# Designing a nanobody against an SD-repeat B domain protein

The target is an SD-repeat containing protein B domain-containing protein from the FCB group, possibly a single domain of it.

Target sequence: MNSGPSFGGTASIDGGVSVDASPWPGLAGWCVELSGPVSATAVTDASGAYLFFGLPAGTYTVCETVQPGWHQTFPTSGPTCATGFGWTTTLLEGRGNSYIDFWNLTP

Starting nanobody, numbered sequentially along the chain: EVQLVESGGGVVQPGGSLRLSCAASGSTISGYTLAWYRQAPGKQRELVALIIRSGLAGSADSVKGRFTISRVNAKDTVYLQMNSLRPEDTALYYCYMSLFVRGSLSEYWGQGTLVTVSS

The two are predicted to dock like this:
């Protein structure tokens, strides 16, 4: 439902954290960190999805925290996060940026 | 051809309720991100509510607690339940869906359904 605190804006970011192998199962309980005009953390749900809603316009960096025993396989470039690469994405007021995704594998 | 058709708009008194529907044809909505946007006269179009493929959803602060987005993939339909309507909710409401596959974004917009809240 409608959940989470307001960040004082009208934009959104969403995506998923998944295993990089068919059928691309989601990874629940993974942290996704947002930094930019505001900072926030989300934890992926049972399907591996996350959502930041109510964001001010501006440029954000989105990072995942790769869990022990895993390694990130996507994205393959972009800003350097504490674990792996992330995304730089620019939000406009009243717009949603979707598919800010992370793929991972375990040996 | 993918098309989105909104319905359920109309005239309602303050405090009333409406349920908007958006039916997709030419594609399943499964896997898509779906949203409702609105545009009042003289204002910029704004995101009202968004629901992603997992069912996780959010809504704008101005409608939080009053509007609820939902999706029924088997019917290829997205809904917006609008409660406790206020005159400032008067706008043309647009259905939106998007899908990102192989580095390619597909976006679709409906033509809009008018909601008028007046005393």
């Amino acid at each position: 439902m409608n959940s989470g605190p307001s960040f004082g804006g009208t934009a959104s970011i969403d995506g998923g954290v998944s295993v990089d192998a068919s059928p691309w199962p989601g990874l629940a309980g993974w942290c996704v960190e947002l930094s930019g005009p505001v900072s926030a953390t989300a934890v992926t749900d049972a399907s591996g999805a996350y959502l930041f809603f109510g964001l001010p316009a501006g440029t954000y960096t989105v990072c995942e925290t790769v869990q022990p025993g895993w390694h990130q396989t996507f994205p393959t470039s972009g800003p350097t996060c504490a674990t792996g690469f992330g995304w730089t994405t620019t939000l406009l007021e009243g717009r949603g940026n979707s598919y800010i995704d992370f793929w991972n594998l375990t040996p | 051809e993918v098309q989105l058709v909104e319905s359920g708009g109309g005239v309602v008194q303050p405090g009333g309720s409406l349920r908007l529907s958006c039916a997709a044809s030419g594609s399943t909505i499964s896997g898509y991100t779906l949203a409702w946007y609105r545009q009042a006269p003289g204002k910029q179009r704004e995101l009202v509510a968004l629901i992603i493929r997992s069912g996780l959803a959010g809504s704008a602060d101005s409608v939080k607690g009053r509007f609820t987005i939902s999706r029924v993939n088997a019917k290829d339909t997205v809904y917006l339940q609008m409660n406790s309507l206020r005159p400032e909710d008067t706008a043309l409401y647009y259905c939106y869906m998007s899908l990102f596959v192989r580095g390619s974004l597909s976006e679709y917009w409906g033509q809009g359904t008018l909601v008028t809240v007046s005393s």

All structures here are computed, and each effect comes from comparing predicted interfaces rather than from measurement.

## CDR2 and its partners in CDR3

What do I52L, L56W and L99F do together? Binder Ile52 rests on target Asp14, Leu56 lies against target Tyr50 and Leu51, and Leu99 grazes target Tyr99.

Result: The mutant scores far below the starting design, with no reliable pose. Tryptophan may be too bulky here, but the three effects cannot be separated.

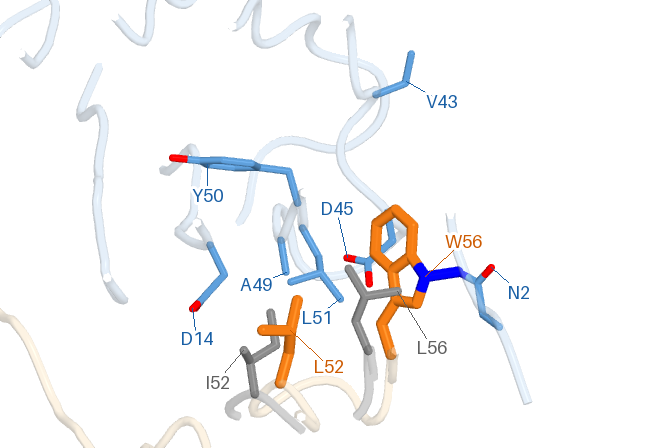
L56W and I52L near target Asp14, Tyr50 and Leu51, with old side chains gray, new ones orange and target residues blue. In every panel, a dashed line is a polar contact in that particular model; the text goes by what most predictions agree on, which may be fewer bonds.

How do A57S, G58M and S59G fare? The old residues only brush target Asn2 and, between them, Leu51 and Phe53.

Result: The calculation favors this mutant, which becomes the best design so far. The pose shifts: binder Met58 packs against target Asn2, Leu51 and Phe53, while Ser57 and Gly59 form backbone hydrogen bonds with target Asn2. Methionine probably covers a hydrophobic patch that glycine left bare.

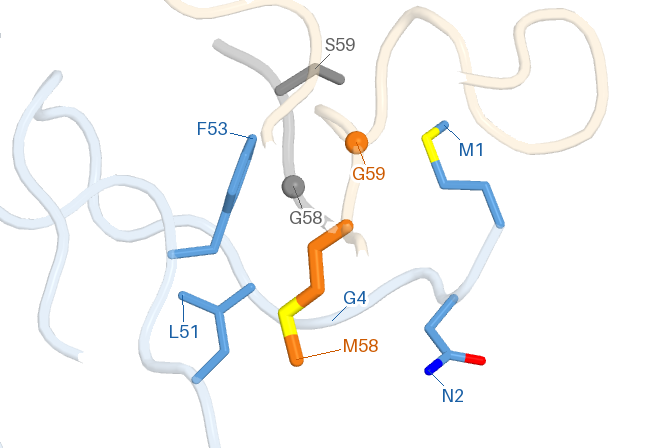
G58M and S59G beside target Asn2, Leu51 and Phe53.

What about S57Y, M58L and F100N? Binder Ser57 bonds to target Asn2, Met58 covers target Asn2, Leu51 and Phe53, and Phe100 leans on target Asn97.

Result: The predicted effect is negative. Binder Leu58 keeps the hydrophobic contacts, but Tyr57 has no stable partner and Asn100 only skims target Tyr99. Losing hold of target Asn2 may contribute.

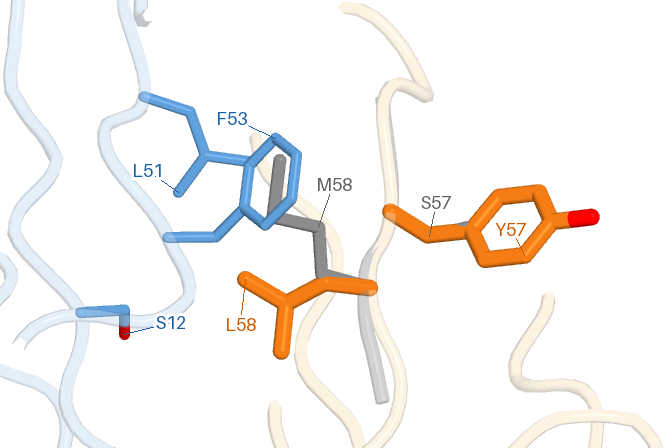
M58L and S57Y near target Leu51 and Phe53, with the old binder overlaid on the new pose.

What follows from R53I and L56K? Binder Arg53 forms salt bridges with target Asp14 and Asp101 and lies against target Tyr99, while Leu56 covers target Ala49, Tyr50 and Leu51.

Result: By the model, this mutant is much less likely to bind, and its placement is uncertain. Removing a paired charge and putting a charge on a nonpolar patch could both be costly.

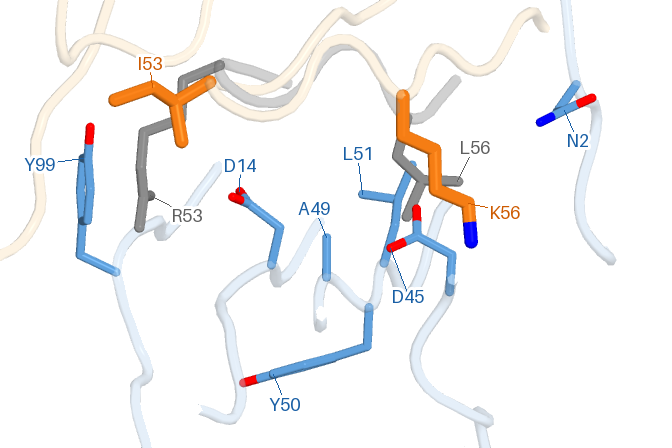
L56K and R53I near target Asp14, Tyr50, Leu51 and Tyr99.

How does the model treat M58K, F100H and E107Q? Binder Met58 sits on the target's Leu51–Phe53 patch, Phe100 touches target Asn97, and Glu107 forms a salt bridge with target Arg95.

Result: The mutant scores below the best design so far. In a shifted pose, binder Lys58 still reaches the patch and His100 meets target Trp87 and Tyr99. Neutral Gln107 loses the salt bridge, which may be part of the cost.

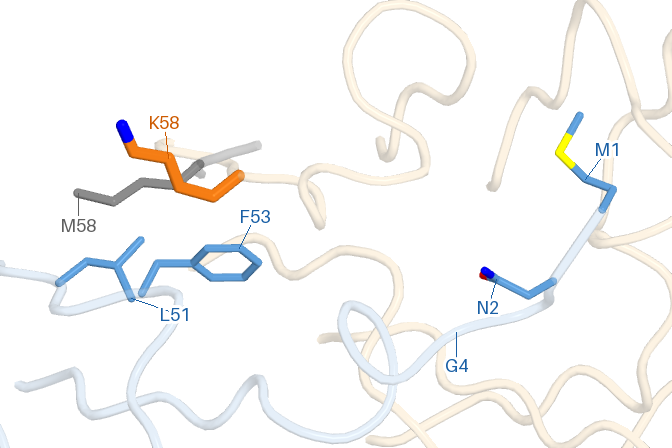
M58K beside target Asn2, Leu51 and Phe53.

What happens with M58L and E107D? They preserve the chemistry of binder Met58, on target Leu51 and Phe53, and of Glu107, paired with target Arg95.

Result: The pair is predicted to weaken binding. Binder Leu58 keeps its partners and adds target Ser3 and Gly4, and Asp107 retains the salt bridge, so the contacts do not explain the decline.

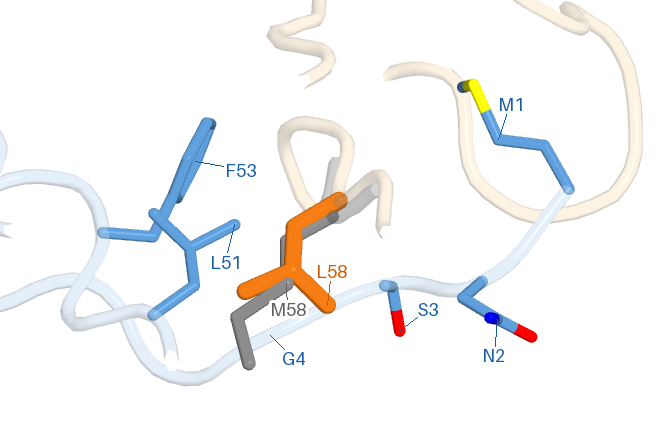
M58L beside target Ser3, Gly4, Leu51 and Phe53.

## The target's Ser12–Asp14 strand and N-terminus

What do L50V and S98R bring? Binder Leu50 packs against target Leu51 and Phe53, whereas Ser98 hardly reaches target Gly96.

Result: The predicted effect is positive, and both substitutions are kept. Binder Val50 holds the same partners. Arg98 hydrogen-bonds to target Ser12, Gly96 and Ser98 and takes over the salt bridge to target Asp14 from binder Arg53. Its long reach and multiple hydrogen-bond donors probably suit this polar site, though it is not tested alone.

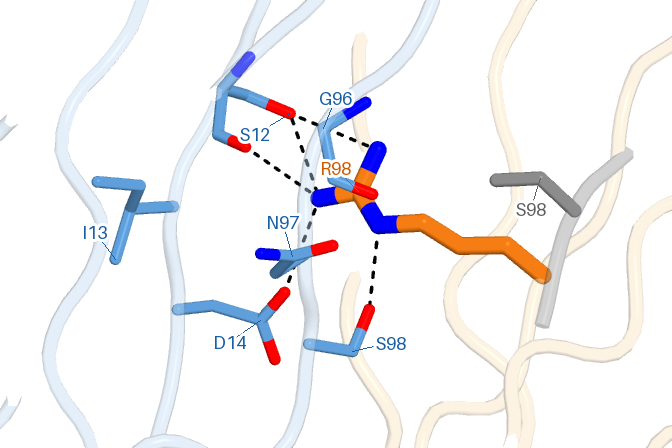
S98R among target Ser12, Asp14, Gly96 and Ser98.

How do M58R and G59S compare? Binder Met58 lies on target Leu51 and Phe53, and Gly59 bonds to the backbone of target Asn2.

Result: The calculation disfavors them. Binder Arg58 keeps the patch and bonds to the backbone of target Gly4, but positions 57 and 59 both lose their bonds to target Asn2. A side chain at 59 may hinder that close backbone approach.

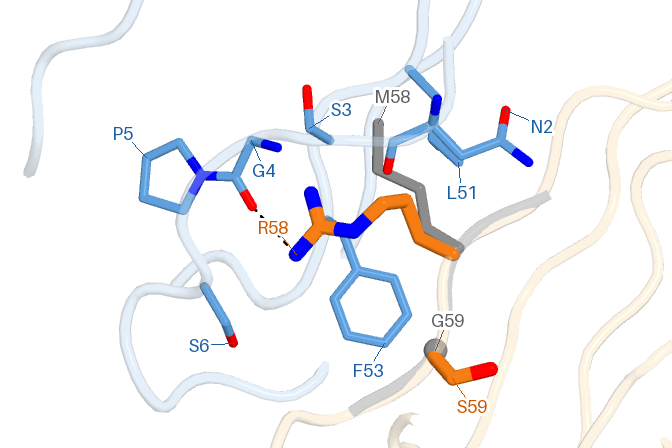
M58R and G59S near target Asn2, Gly4, Leu51 and Phe53.

What is the effect of R53I, L56N and R98L? Binder Arg53 now hydrogen-bonds to target Tyr99, Leu56 covers target Tyr50 and Leu51, and Arg98 links target Ser12, Asp14 and Gly96.

Result: Predicted binding weakens sharply, and no dependable pose emerges. Nonpolar side chains cannot replace the arginines' hydrogen bonds, and asparagine is probably a poor match for the hydrophobic patch.

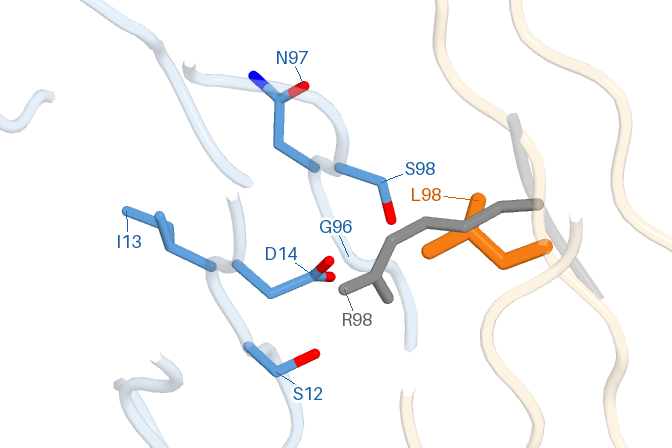
R98L near target Ser12, Asp14 and Gly96.

And G59R with R98E? Binder Gly59 pairs with the backbone of target Asn2, and Arg98 with the charge of target Asp14.

Result: This mutant scores far below the best design so far and docks differently. Binder Glu98 moves to target Pro5 and Tyr99, while Arg59 just grazes target Phe7. Repulsion between glutamate and target Asp14 is a plausible cause.

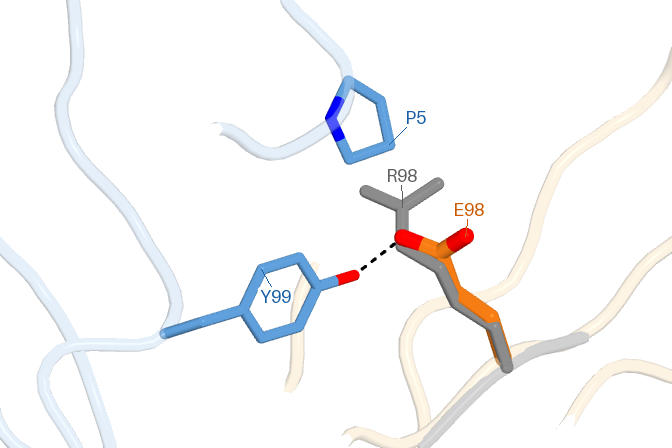
R98E near target Pro5 and Tyr99, with the old binder overlaid on the new pose.

## Around the target's Leu51 and Tyr99

Where do L56R, G59M and Y96D lead? Binder Leu56 covers target Tyr50 and Leu51, Gly59 bonds to target Asn2, and Tyr96 lightly touches target Gly94 through Gly96.

Result: The predicted effect is strongly negative. Binder Arg56 makes only glancing contacts, Met59 loses the backbone bond, and Asp96 has no lasting partner. The loss of snug CDR2 contacts probably contributes.

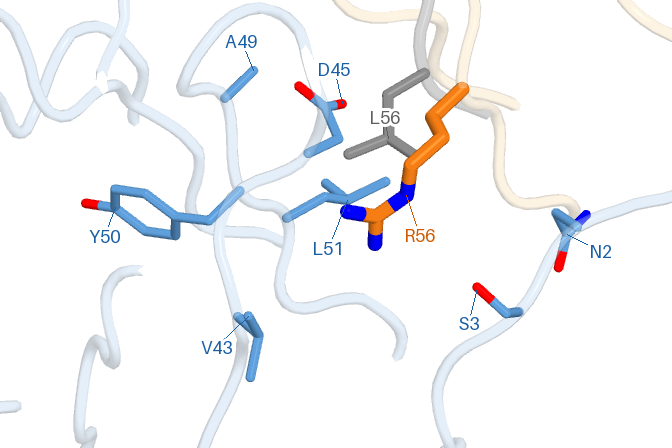
L56R near target Asp45, Ala49, Tyr50 and Leu51.

What comes of R53E and L56A? Binder Arg53 lies against and bonds to target Tyr99, and Leu56 rests on target Tyr50 and Leu51.

Result: The mutant is less likely to bind, by the model. Binder Glu53 scarcely meets target Tyr99, and Ala56 only brushes target Asp45. Alanine seems too short for the patch, and glutamate may be unwelcome near the target's aspartates.

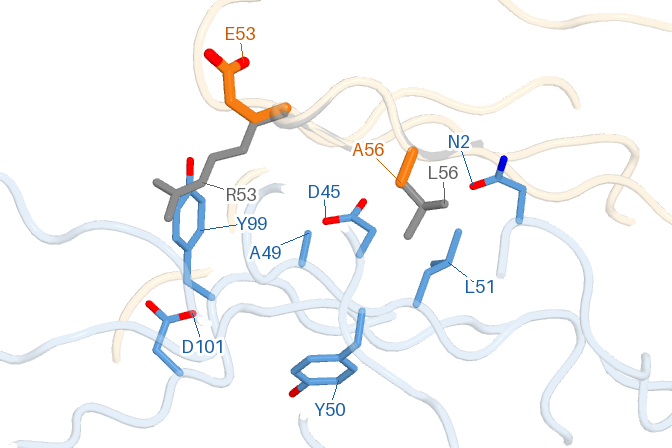
L56A and R53E near target Asp45, Leu51, Tyr99 and Asp101.

How do I52E, R53Y and E107Y fare? Binder Ile52 touches target Asp14 and Leu51, Arg53 holds target Tyr99, and Glu107 pairs with target Arg95.

Result: The calculation strongly disfavors the mutant and cannot place it with confidence. Putting an acid beside target Asp14 and removing the one beside target Arg95 could each hurt.

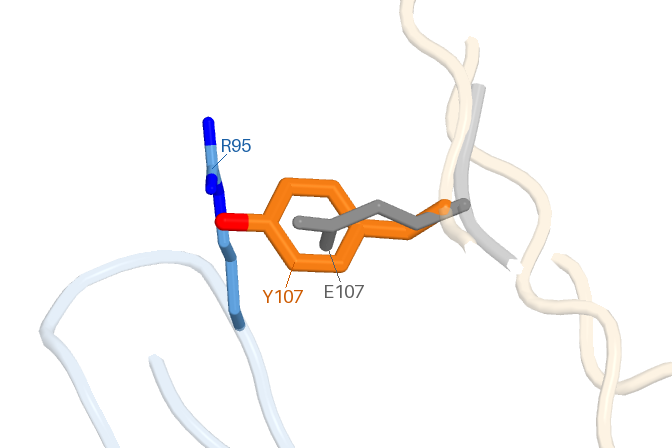
E107Y near target Arg95, with the mutant overlaid on the earlier design's pose.

What do I52L and S54T do? Binder Ile52 packs against target Asp14 and Leu51, while Ser54 skims target Asp45, Ser47 and Ala49.

Result: They are predicted to strengthen binding, and both are carried forward. Binder Leu52 keeps the same partners, and Thr54 settles against target Ser47 and Ala49. Threonine's extra methyl group may fill a small gap.

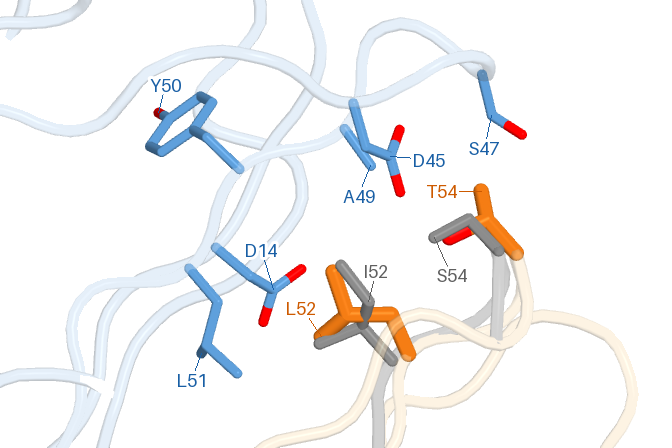
I52L and S54T near target Asp14, Ser47, Ala49 and Leu51.

What about L52I with G59E? Binder Leu52 touches target Asp14 and Leu51, and Gly59 bonds to target Asn2.

Result: The mutant scores below the best design so far. Binder Ile52 retains its contacts, but both Glu59 and Ser57 lack the backbone bonds to target Asn2. Replacing glycine looks the likelier cause.

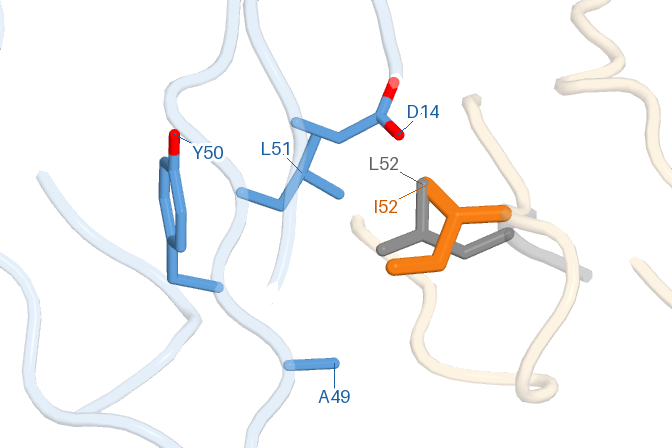
L52I beside target Asp14 and Leu51.

What happens with R53L and L99V? Binder Arg53 and Leu99 both lie against target Tyr99, and the arginine also hydrogen-bonds to it.

Result: The model finds binding much less likely and gives no trustworthy pose. Every mutant lacking binder Arg53 has scored lower, suggesting that it matters, although it is never replaced alone.

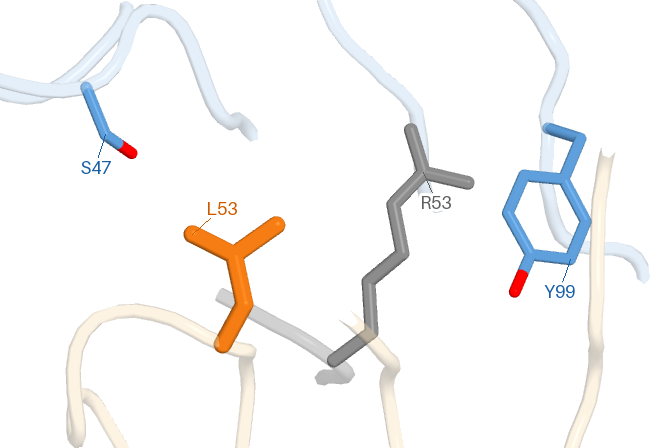
R53L near target Ser47 and Tyr99.

How does L52I fare alongside L99T? Binder Leu52 contacts target Asp14 and Leu51, and Leu99 rests on target Tyr99.

Result: The calculation favors the pair, and both are kept. Binder Ile52 holds the same partners and Leu56 gains packing on target Leu51, yet Thr99 only grazes target Tyr99 and Arg53 loses its hydrogen bond there. The contacts offer no clear explanation for the gain.

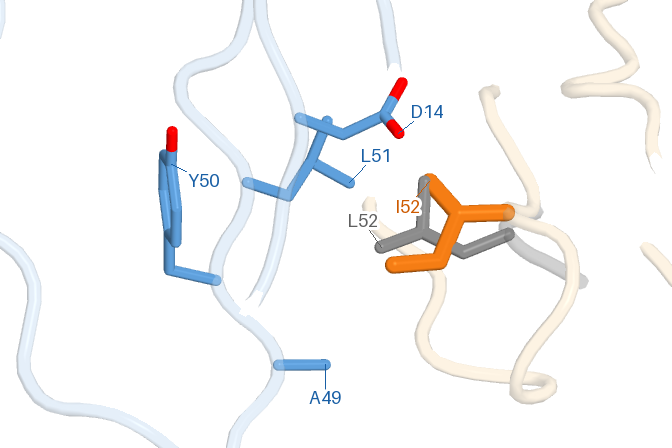
L52I near target Asp14, Tyr50 and Leu51.

## What this target wants from a binder

That last mutant is the best overall, scoring far above the starting design with a confidently predicted interface. It carries L50V, S54T, A57S, G58M, S59G, S98R and L99T.

Final sequence: EVQLVESGGGVVQPGGSLRLSCAASGSTISGYTLAWYRQAPGKQRELVAVIIRTGLSMGADSVKGRFTISRVNAKDTVYLQMNSLRPEDTALYYCYMRTFVRGSLSEYWGQGTLVTVSS

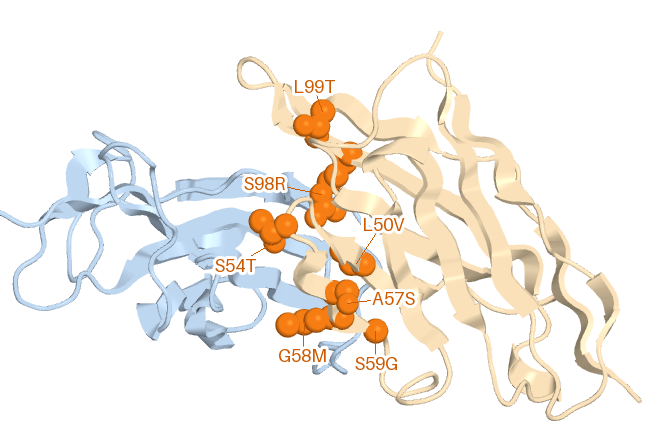
The final complex, with the target pale blue, the binder pale orange and side chains that differ from the start as orange spheres.

Because substitutions come in groups, the preferences at single positions are inferences. The predictions favor hydrophobic cover for the target's Tyr50, Leu51 and Phe53, supplied by binder Val50, Ile52 or Leu52, Leu56 and Met58, with Thr54 beside target Ala49. They also favor serine at binder position 57 and glycine at 59, whose backbones pair with target Asn2.

At the polar sites, the predictions favor binder Arg98 between target Ser12, Asp14 and Gly96, binder Arg53 against target Tyr99, and binder Glu107 opposite target Arg95. They disfavor mutants that put an acid near target Asp14, replace either arginine, place charged, polar, tiny or very bulky residues at binder position 56, swap out Met58, or add a side chain at 59.